An aspartate stands out on this target. It sits in a loop, negatively charged, and two arginines of the binder reach for it. The target is an Lcl C-terminal domain-containing protein from Pseudomonadota, and the binder is a minibinder of 65 residues.

Target sequence: MTIAQIMRSNYRFLCFLFPFVLALSNCDFRTPPNCLVLLQDRPAQLSGFSVSEEGLANKPGSPLYWSRCPAGMQYTNPNTCSGIPLFLSFDQAISYAQDISEKSGQRIRLPLIDELEDITENSCINPSLNTNVFPAASTDNFWTSEQHSFRDNLACAFYTYQGLASCLEVKSTEHPFMLVIERDSF

Starting binder: NKEEEIVKKHEEAKEAVAKAKKIVREIARANGYKDIELRNDLLHELRLVEQEINKTFEEEIEKLK

Folding the sequences together gives this model.
Amino acid sequence: MTIAQIMRSNYRFLCFLFPFVLALSNCDFRTPPNCLVLLQDRPAQLSGFSVSEEGLANKPGSPLYWSRCPAGMQYTNPNTCSGIPLFLSFDQAISYAQDISEKSGQRIRLPLIDELEDITENSCINPSLNTNVFPAASTDNFWTSEQHSFRDNLACAFYTYQGLASCLEVKSTEHPFMLVIERDSF
Amino acid sequence: NKEEEIVKKHEEAKEAVAKAKKIVREIARANGYKDIELRNDLLHELRLVEQEINKTFEEEIEKLK
């Protein structure tokens, strides 16, 4: 066994030892692909959605209808959101949805954490949303309708990079948000 | 009291990050979203800072128990 073979063997041994350390960083990890790229040609029904020209998305059998654009933007066919999303405090976002709900006569609100988890893609990130369902999907914290259990200054936001909630979000912080419509008789 | 001080510091730290995130969003819009991946990556880095701020908040609250 030559010196080069010994050094090569020791180098391979060090590489095998490094997988335990590098598994926390890079050696056997793959960053999940970007949903913007992975789902570019994937239609909405492969994420389980039926979409409408009015800018709504629904999973058949669910009473929940999603606005395909975040609050403050307007849906334009085909598959486009125009305008600028609203960035509001928690209380402002809740009041915004309540105002639209009262004026329209529809049950409109911010989504729950569980509801946002249900729209999250499992195989991609940054954001973890199908843009053929949500054309303006972006990586951000989105307000939910949920609050911290004990702390009146905190509420829950949903981070769309990978689809995780945090209830340590300060209510006065301005975040984008989505709207849902609850419908009976589906 | 100490709990109120910890809460106030948490709010101030989160607000500072929120201002940085606002600037990132404004720059991306002004550039016509020519590099949406860069926008998303920068917001992700700021979110990681927020995670550390939240972790510190919970640790400081736990010390009071």
């Amino acid at each position: 066994m030559t010196i080069a073979q010994i050094m090569r063997s020791n180098y391979r041994f060090l590489c095998f030892l490094f997988p335990f350390v590098l598994a926390l960083s890079n050696c056997d990890f793959r960053t999940p692909p970007n949903c913007l790229v992975l789902l570019q040609d994937r239609p909405a029904q492969l994420s389980g959605f039926s979409v409408s020209e009015e800018g709504l998305a629904n999973k058949p059998g669910s009473p929940l209808y999603w606005s395909r654009c975040p609050a403050g933007m307007q849906y334009t066919n085909p598959n486009t959101c125009s305008g600028i999303p609203l960035f509001l405090s928690f209380d402002q976002a809740i009041s915004y949805a309540q105002d639209i709900s009262e004026k329209s006569g529809q049950r409109i609100r911010l989504p729950l954490i569980d509801e946002l988890e249900d729209i999250t893609e499992n195989s991609c990130i940054n954001p973890s949303l199908n843009t053929n369902v949500f054309p303006a999907a972006s990586t951000d914290n989105f307000w939910t309708s949920e609050q911290h259990s004990f702390r009146d200054n905190l509420a829950c936001a949903f981070y769309t990079y990978q689809g995780l909630a945090s209830c340590l979000e300060v209510k006065s912080t301005e975040h984008p948000f989505m709207l849902v419509i609850e419908r009976d008789s589906f | 009291n100490k709990e109120e001080e910890i809460v106030k510091k948490h709010e101030e730290a989160k607000e500072a990050v929120a201002k940085a995130k606002k600037i990132v969003r404004e720059i991306a819009r002004a550039n016509g979203y020519k590099d949406i991946e860069l926008r998303n990556d920068l917001l992700h880095e700021l979110r990681l800072v927020e995670q550390e701020i939240n972790k510190t908040f919970e640790e400081e609250i736990e010390k009071l128990k």

That aspartate is the target's Asp140. The binder's Arg25, on helix 1, and Arg39, on helix 2, both form salt bridges with it. Helix 1 also places Glu3 against the target's Arg151 and Lys14 against its Glu169. Helix 2 sets His44 on the target's Tyr159 and Tyr161, and Phe57 on its Leu168.

The structures are computed, and so are the changes in binding: they rest on how a structure prediction model rates each interface, not on lab work. Whether any of these designs really binds is unknown. We go one step at a time, always from the best design so far.

## Step 1: positions 18 and 47

Two swaps come together: alanine 18 to valine on helix 1, and arginine 47 to lysine on helix 2. Ala18 only grazes the target's Thr173. Arg47 hydrogen-bonds to the target's Asn141 and packs on its Tyr159.

The complex between the target and this double variant is predicted to bind far less tightly than the best design so far, so the starting binder stays. The model settles on no clear pose, which leaves no new contacts to read. Valine's extra bulk may crowd Thr173, but the pair cannot be separated here.

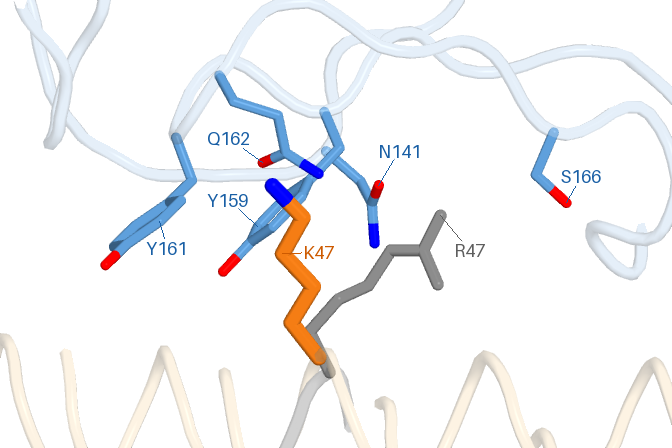
Arginine 47 (gray) to lysine (orange), laid onto the earlier pose, with the target's Asn141 and Tyr159 in blue. In every panel, a dashed line is a polar contact in that particular model; the text follows the consensus of the predictions, so the two can differ.

## Step 2: positions 50 and 58

Both swaps are on helix 2: glutamate 50 to asparagine, and glutamate 58 to methionine. Glu50 sits near the target's Glu169, like charge facing like. Glu58 packs on the target's Leu168.

Affinity of the binder for the target following these swaps, with the best design so far as reference, is predicted to decrease sharply. The starting binder stays. Again there is no reliable pose. Easing a repulsion and adding a greasy side chain near leucine both sound helpful, so the contacts don't explain this drop.

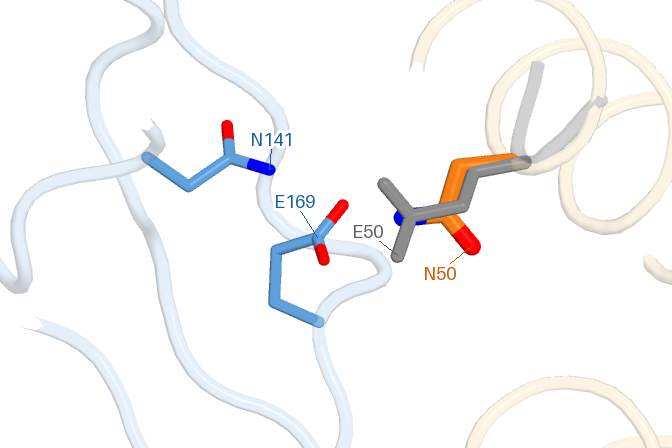
Glutamate 50 to asparagine, laid onto the earlier pose, near the target's Asn141 and Glu169.

## Step 3: positions 3 and 54

Now glutamate 3 to phenylalanine on helix 1, with asparagine 54 to leucine on helix 2. Glu3 holds a salt bridge with the target's Arg151. Asn54 packs on the target's Leu168.

The model says this pair of swaps weakens the interface with the target, a plain predicted loss. The starting binder stays. The new side chains have no trustworthy placement. One likely factor is that phenylalanine has no charge to offer Arg151, though the leucine may share the blame.

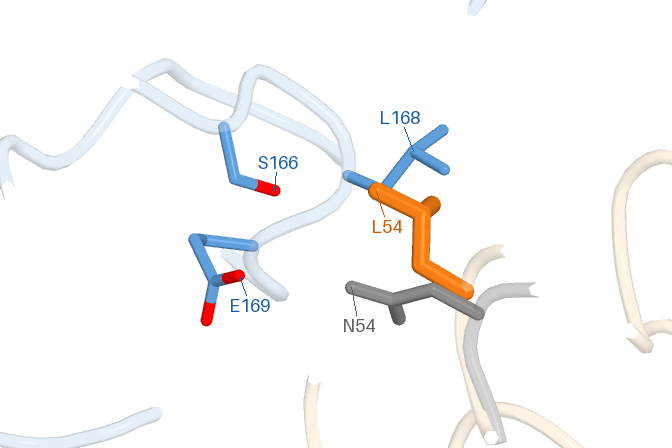
Asparagine 54 to leucine, laid onto the earlier pose, near the target's Ser166, Leu168 and Glu169.

## Step 4: positions 3 and 25

Position 3 returns, as glutamate 3 to alanine, alongside arginine 25 to methionine. Both are on helix 1. Glu3 pairs with the target's Arg151. Arg25 packs on the target's Phe87 and pairs with Asp140.

Glutamate 3 to alanine plus arginine 25 to methionine on the binder: predicted binding well down vs. the best design so far. The starting binder still stands. No dependable pose emerges. Together the swaps remove two charges that faced opposite charges on the target, which probably hurts, but we can't say which matters more.

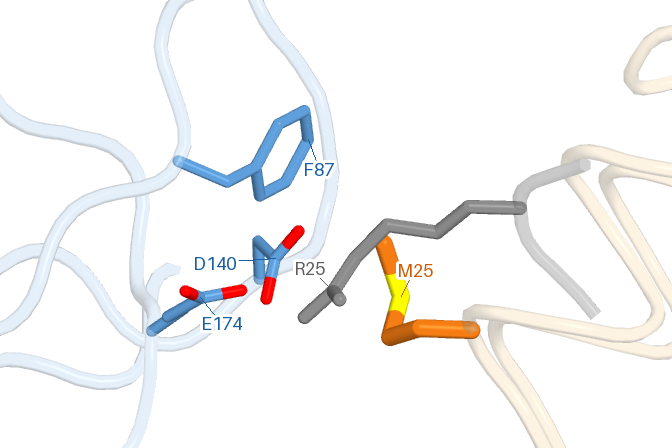
Arginine 25 to methionine, near the target's Phe87, Asp140 and Glu174.

## Step 5: position 43

A single swap: leucine 43 to phenylalanine, on helix 2. Leu43 lies close to the target's Thr139, Asp140 and Tyr159, but makes only light contact.

Once leucine 43 becomes phenylalanine, the binder is predicted to grip the target far more tightly than the best design so far does. We carry it forward. Phe43 now packs on Asp140, and the binder's Ala18 packs on the target's Thr173. The larger side chain may simply cover more surface, though these two contacts look modest beside so large a gain.

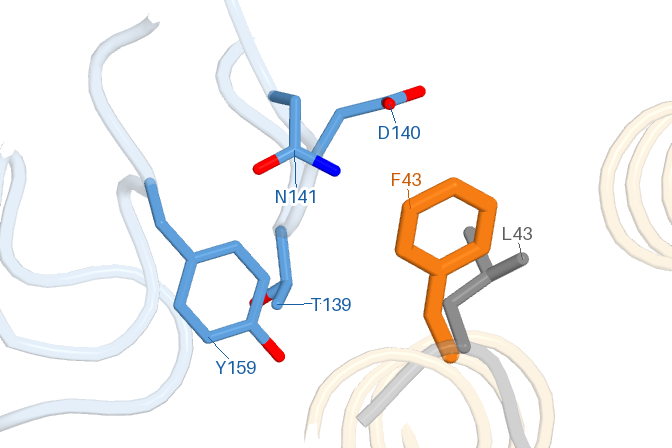
Leucine 43 to phenylalanine, near the target's Thr139, Asp140, Asn141 and Tyr159.

## Step 6: positions 39 and 43

Two swaps on helix 2: arginine 39 to lysine, and phenylalanine 43 to aspartate. Arg39 hydrogen-bonds to the backbone of the target's Thr139 and pairs with Asp140. Phe43 packs on that same Asp140.

The complex between the target and this variant is predicted to bind about as tightly as the best design so far, which stays. Lys39 hardly reaches Thr139 or Asp140, Asp43 brings like charge near Asp140, and the binder's Arg25 loses its salt bridge there. All that points toward a loss, so the contacts don't explain the level result.

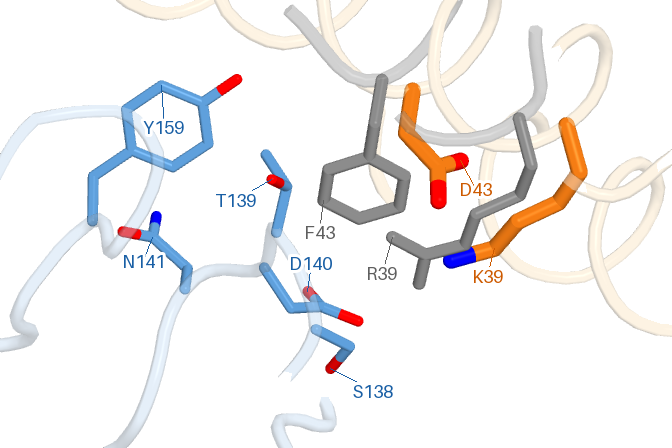
Arginine 39 to lysine and phenylalanine 43 to aspartate, around the target's Thr139 and Asp140.

## Step 7: positions 13 and 29

On helix 1, alanine 13 to glycine and arginine 29 to isoleucine. Ala13 has no steady contact with the target. Arg29 packs on the target's Ile84.

Affinity of the binder for the target following the two swaps, with the best design so far as reference, is predicted to increase. This variant goes forward. Ile29 still packs on Ile84, a greasy side chain on a greasy partner, which may help. Elsewhere, His10 gains a hydrogen bond to the backbone of the target's Leu168, and Asn54 trades Glu169 for Ser166. The credit can't be divided between the swaps.

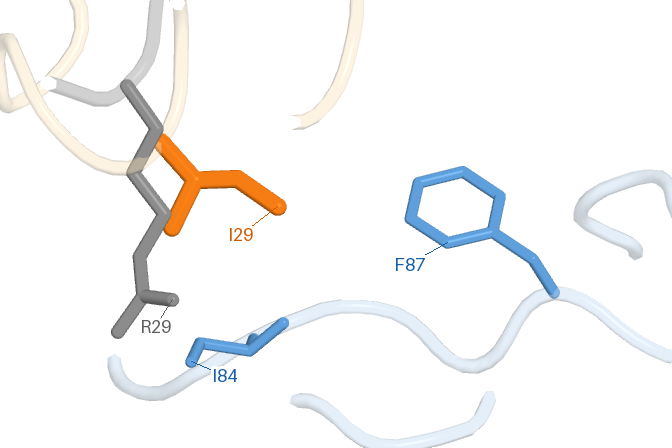
Arginine 29 to isoleucine, near the target's Ile84 and Phe87.

## Step 8: positions 14 and 43

Lysine 14 to methionine on helix 1 joins phenylalanine 43 to isoleucine on helix 2. Lys14 pairs with the target's Glu169 and packs on Val170. Phe43 packs on the target's Thr139, Asp140, Asn141 and Tyr159.

The model says this pair of swaps strengthens the interface with the target, and the variant is carried forward. Met14 keeps Val170 and gives up the salt bridge; Ile43 keeps only Asp140. Glu15 gains a hydrogen bond to the target's Ser172, and Asn54 returns to Glu169. Uncharged methionine may suit Val170 better, but the swaps arrive together.

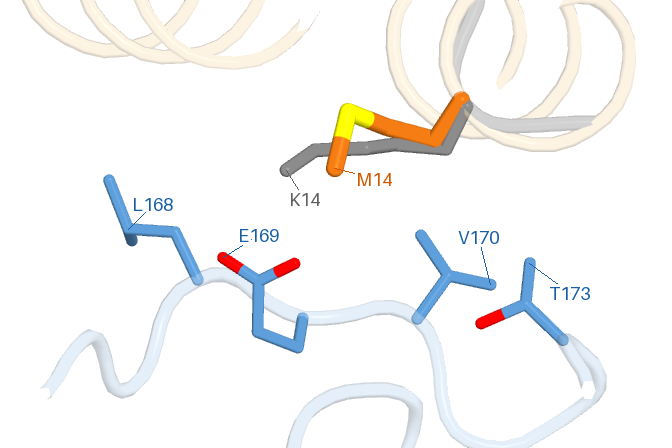
Lysine 14 to methionine, near the target's Leu168, Glu169, Val170 and Thr173.

## Step 9: position 47

Arginine 47 to tyrosine, alone. In the current best, Arg47 packs on the target's Asn141 and Tyr159 and pairs with Glu169.

Arginine 47 to tyrosine on the binder: predicted binding flat vs. the best design so far, which stays. Tyr47 keeps Tyr159 but loses the salt bridge. Hydrogen bonds from His10, Glu15 and Asn54 vanish too. Aromatic packing on Tyr159 may make up for some of this.

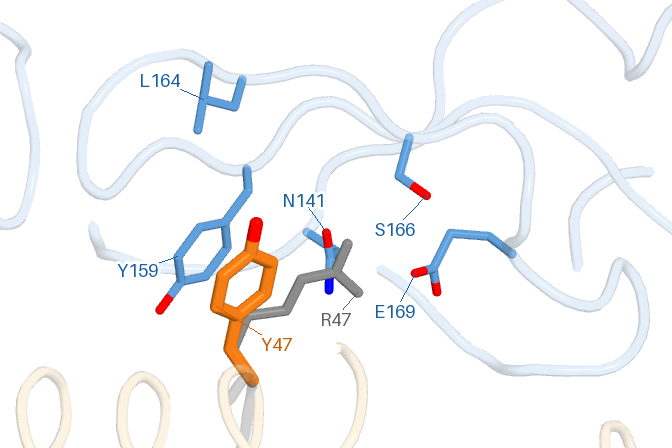
Arginine 47 to tyrosine, near the target's Asn141, Tyr159 and Glu169.

## Step 10: position 22

Lysine 22 to alanine, on helix 1. Lys22 barely meets the target's Glu174.

Once lysine 22 becomes alanine, the binder is predicted to grip the target about as tightly as the best design so far does. Nothing is carried forward. Ala22 has no steady contact; presumably there was little to lose.

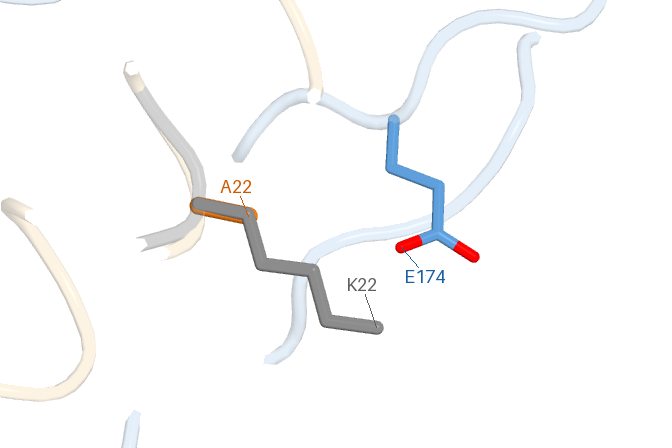
Lysine 22 to alanine, near the target's Glu174.

## Step 11: position 22 again

The same lysine 22, now to glycine. The starting point is unchanged: a faint touch on the target's Glu174.

The complex between the target and the lysine 22 to glycine variant is predicted to bind about as tightly as the best design so far, which stays. Gly22 makes no steady contact. Glycine often loosens helices, but no cost shows here, in keeping with a position that contributes little.

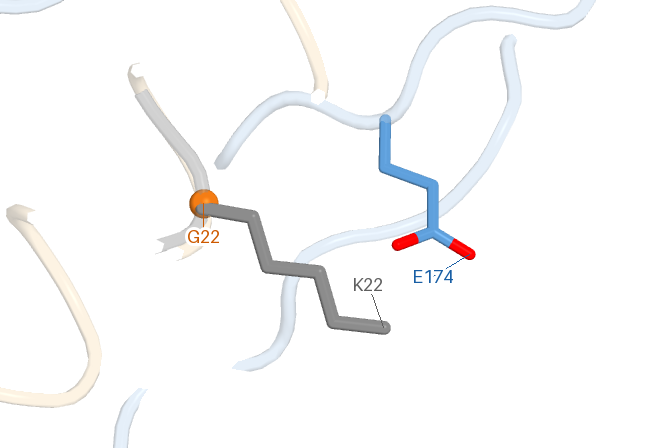
Lysine 22 to glycine, near the target's Glu174.

## Step 12: position 25

Arginine 25 to histidine, alone. Arg25 is busy: it packs on the target's Phe87, pairs with Asp140, and hydrogen-bonds to His175 and to the backbone of Glu174.

Affinity of the binder for the target following arginine 25 to histidine, with the best design so far as reference, is predicted to be maintained. The best design stays. His25 still packs on Phe87 and hydrogen-bonds to Asp140, but drops the other two partners. Being both aromatic and polar, histidine plausibly preserves the essentials.

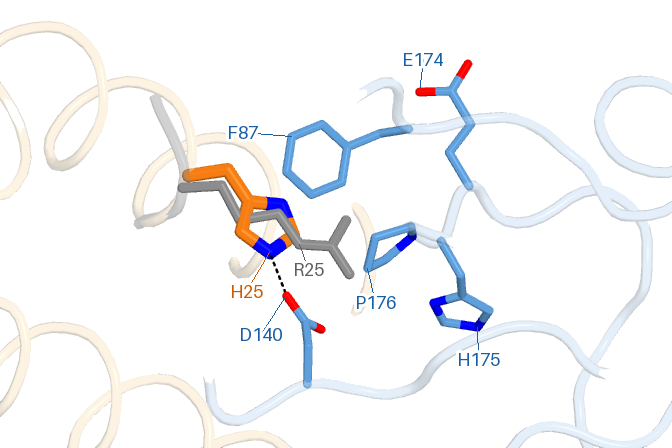
Arginine 25 to histidine, near the target's Phe87, Asp140, Glu174 and His175.

## Step 13: position 47 again

Arginine 47 to lysine returns, this time by itself. Arg47 packs on the target's Asn141 and Tyr159 and pairs with Glu169.

The model says arginine 47 to lysine leaves the interface with the target intact, so the best design is unchanged. Lys47 hydrogen-bonds to Asn141, packs on Tyr159 and keeps the salt bridge. His10 and Asn54 each lose a hydrogen bond. The conserved positive charge likely explains the tolerance.

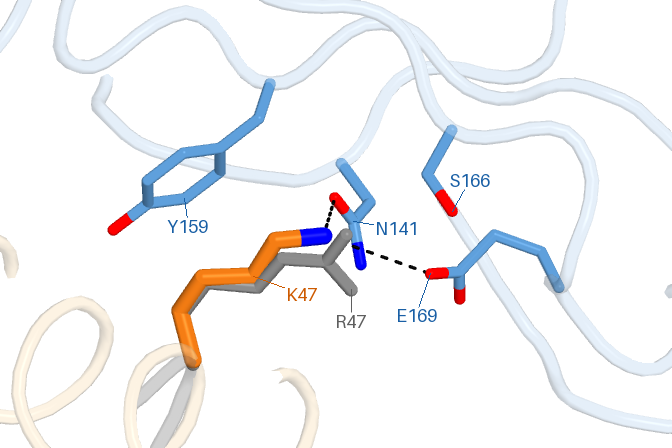
Arginine 47 to lysine, near the target's Asn141, Tyr159 and Glu169.

## Step 14: positions 15 and 47

The same arginine 47 to lysine, now with glutamate 15 to aspartate on helix 1. Glu15 hydrogen-bonds to the target's Ser172; Arg47 has the contacts we just saw.

Glutamate 15 to aspartate plus arginine 47 to lysine on the binder: predicted binding flat vs. the best design so far, which stays. Asp15 loses Ser172, probably because it is shorter. Lys47 again holds Asn141, Tyr159 and Glu169. Met14 now packs on Glu169, while Ala18 leaves Thr173.

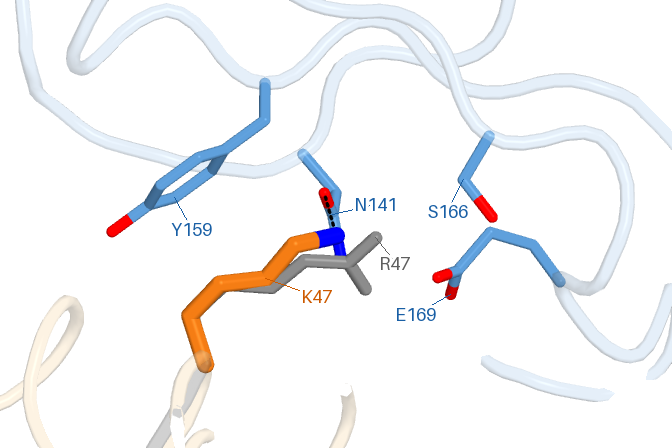
Arginine 47 to lysine, in the variant with aspartate 15, near the target's Asn141, Tyr159 and Glu169.

## Step 15: positions 11 and 43

Glutamate 11 to lysine on helix 1, and isoleucine 43 to valine on helix 2. Glu11 hydrogen-bonds to the target's Asn153 and packs on Val170. Ile43 packs on Asp140.

Once both swaps are made, the binder is predicted to grip the target about as tightly as the best design so far does. That design stays. Lys11 keeps Val170 but loses Asn153. Val43 still packs on Asp140, as expected from a similar, slightly smaller side chain.

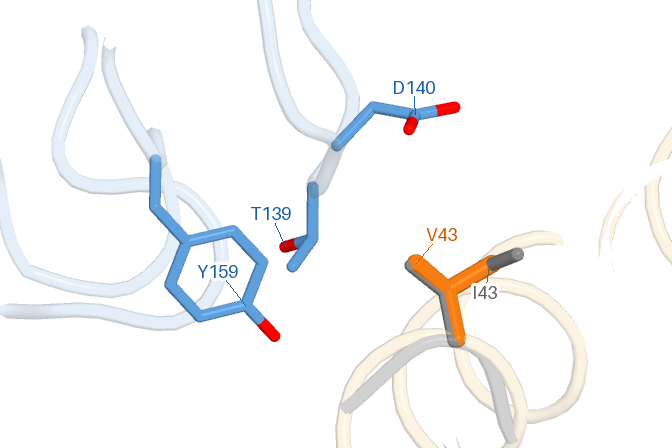
Isoleucine 43 to valine, near the target's Thr139, Asp140 and Tyr159.

## Step 16: positions 39 and 50

On helix 2, arginine 39 to lysine and glutamate 50 to arginine. Arg39 bonds to the backbone of the target's Thr139 and pairs with Asp140. Glu50 hydrogen-bonds to Asn141, with the like-charged Glu169 close by.

The complex between the target and this variant is predicted to bind less tightly than the best design so far, which stays. Lys39 keeps Thr139 but loses Asp140, which the binder's Lys21 picks up. Arg50 pairs with Glu169 but gives up Asn141. His10, Glu15 and Ala18 lose contacts as well. Perhaps the new charge pairs don't repay those losses; the swaps can't be told apart.

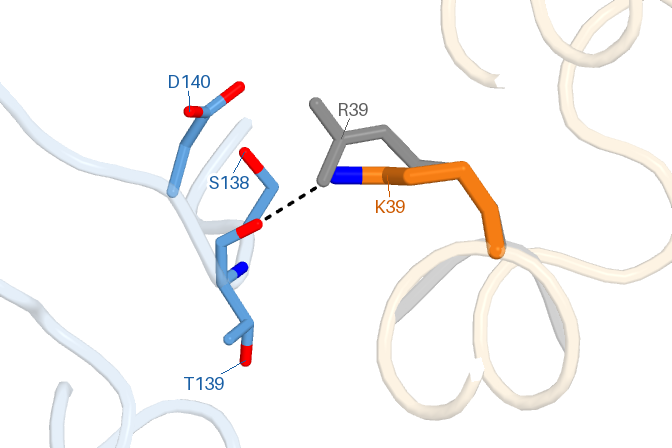
Arginine 39 to lysine, near the target's Ser138, Thr139 and Asp140.

## Step 17: positions 7 and 39

Valine 7 to glutamine on helix 1, and arginine 39 to glutamine on helix 2. Val7 lightly touches the target's Arg151 and Asn153. Arg39 bonds to Thr139's backbone and pairs with Asp140.

Affinity of the binder for the target following both swaps, with the best design so far as reference, is predicted to be maintained. The best design stays. Gln7 touches the same residues just as lightly. Gln39 has no steady contact, and Arg25 loses His175. Arg39's contacts may matter less than they look.

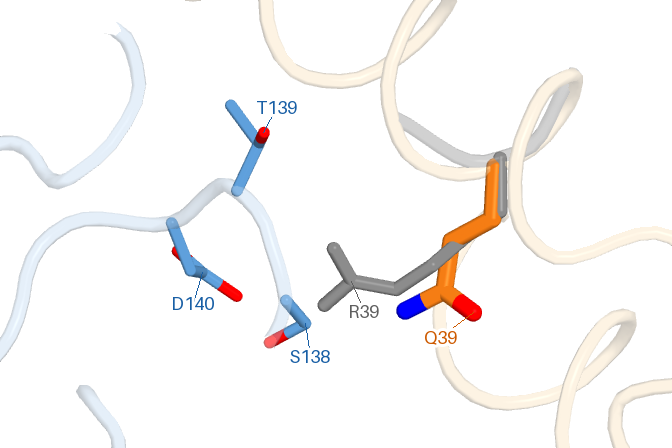
Arginine 39 to glutamine, near the target's Ser138, Thr139 and Asp140.

## Where we end up

The overall best is the design from step 8. Relative to the start it carries glycine 13, methionine 14, isoleucine 29 and isoleucine 43, and it is predicted to bind far more tightly.

Final binder: NKEEEIVKKHEEGMEAVAKAKKIVREIAIANGYKDIELRNDLIHELRLVEQEINKTFEEEIEKLK

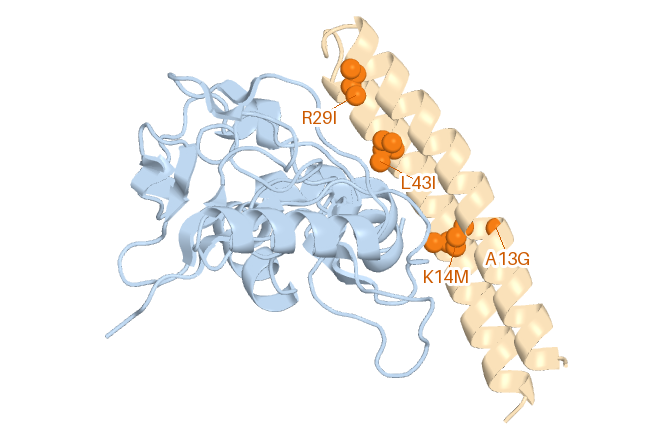
The whole final complex, target in pale blue and binder in pale orange, with the side chains that differ from the start as orange spheres.

## What this target wants from a binder

The predictions favor filling the space by Asp140 from position 43. Phenylalanine there brings the clearest single-swap gain; isoleucine and valine also fit, each tested with a partner. Even aspartate holds level in one pair, so the rule is loose.

At position 25, they favor a side chain that can both pack on Phe87 and bond to Asp140: arginine or histidine. Methionine there is risky, though it was only tried with Glu3 also removed. Keeping Glu3 opposite Arg151 is prudent, since both pairs that lose it fare worse.

Position 47 accepts arginine, lysine or tyrosine against Tyr159 in the later design. Greasy side chains at 14 and 29, facing Val170 and Ile84, appear in pairs that improve. Positions 22 and 39 look forgiving.

Be wary of changing Glu50: both pairs that do so lose predicted binding, despite the nearby Glu169. Valine at 18 and leucine at 54 also appear only in losing pairs, so their own effects remain open.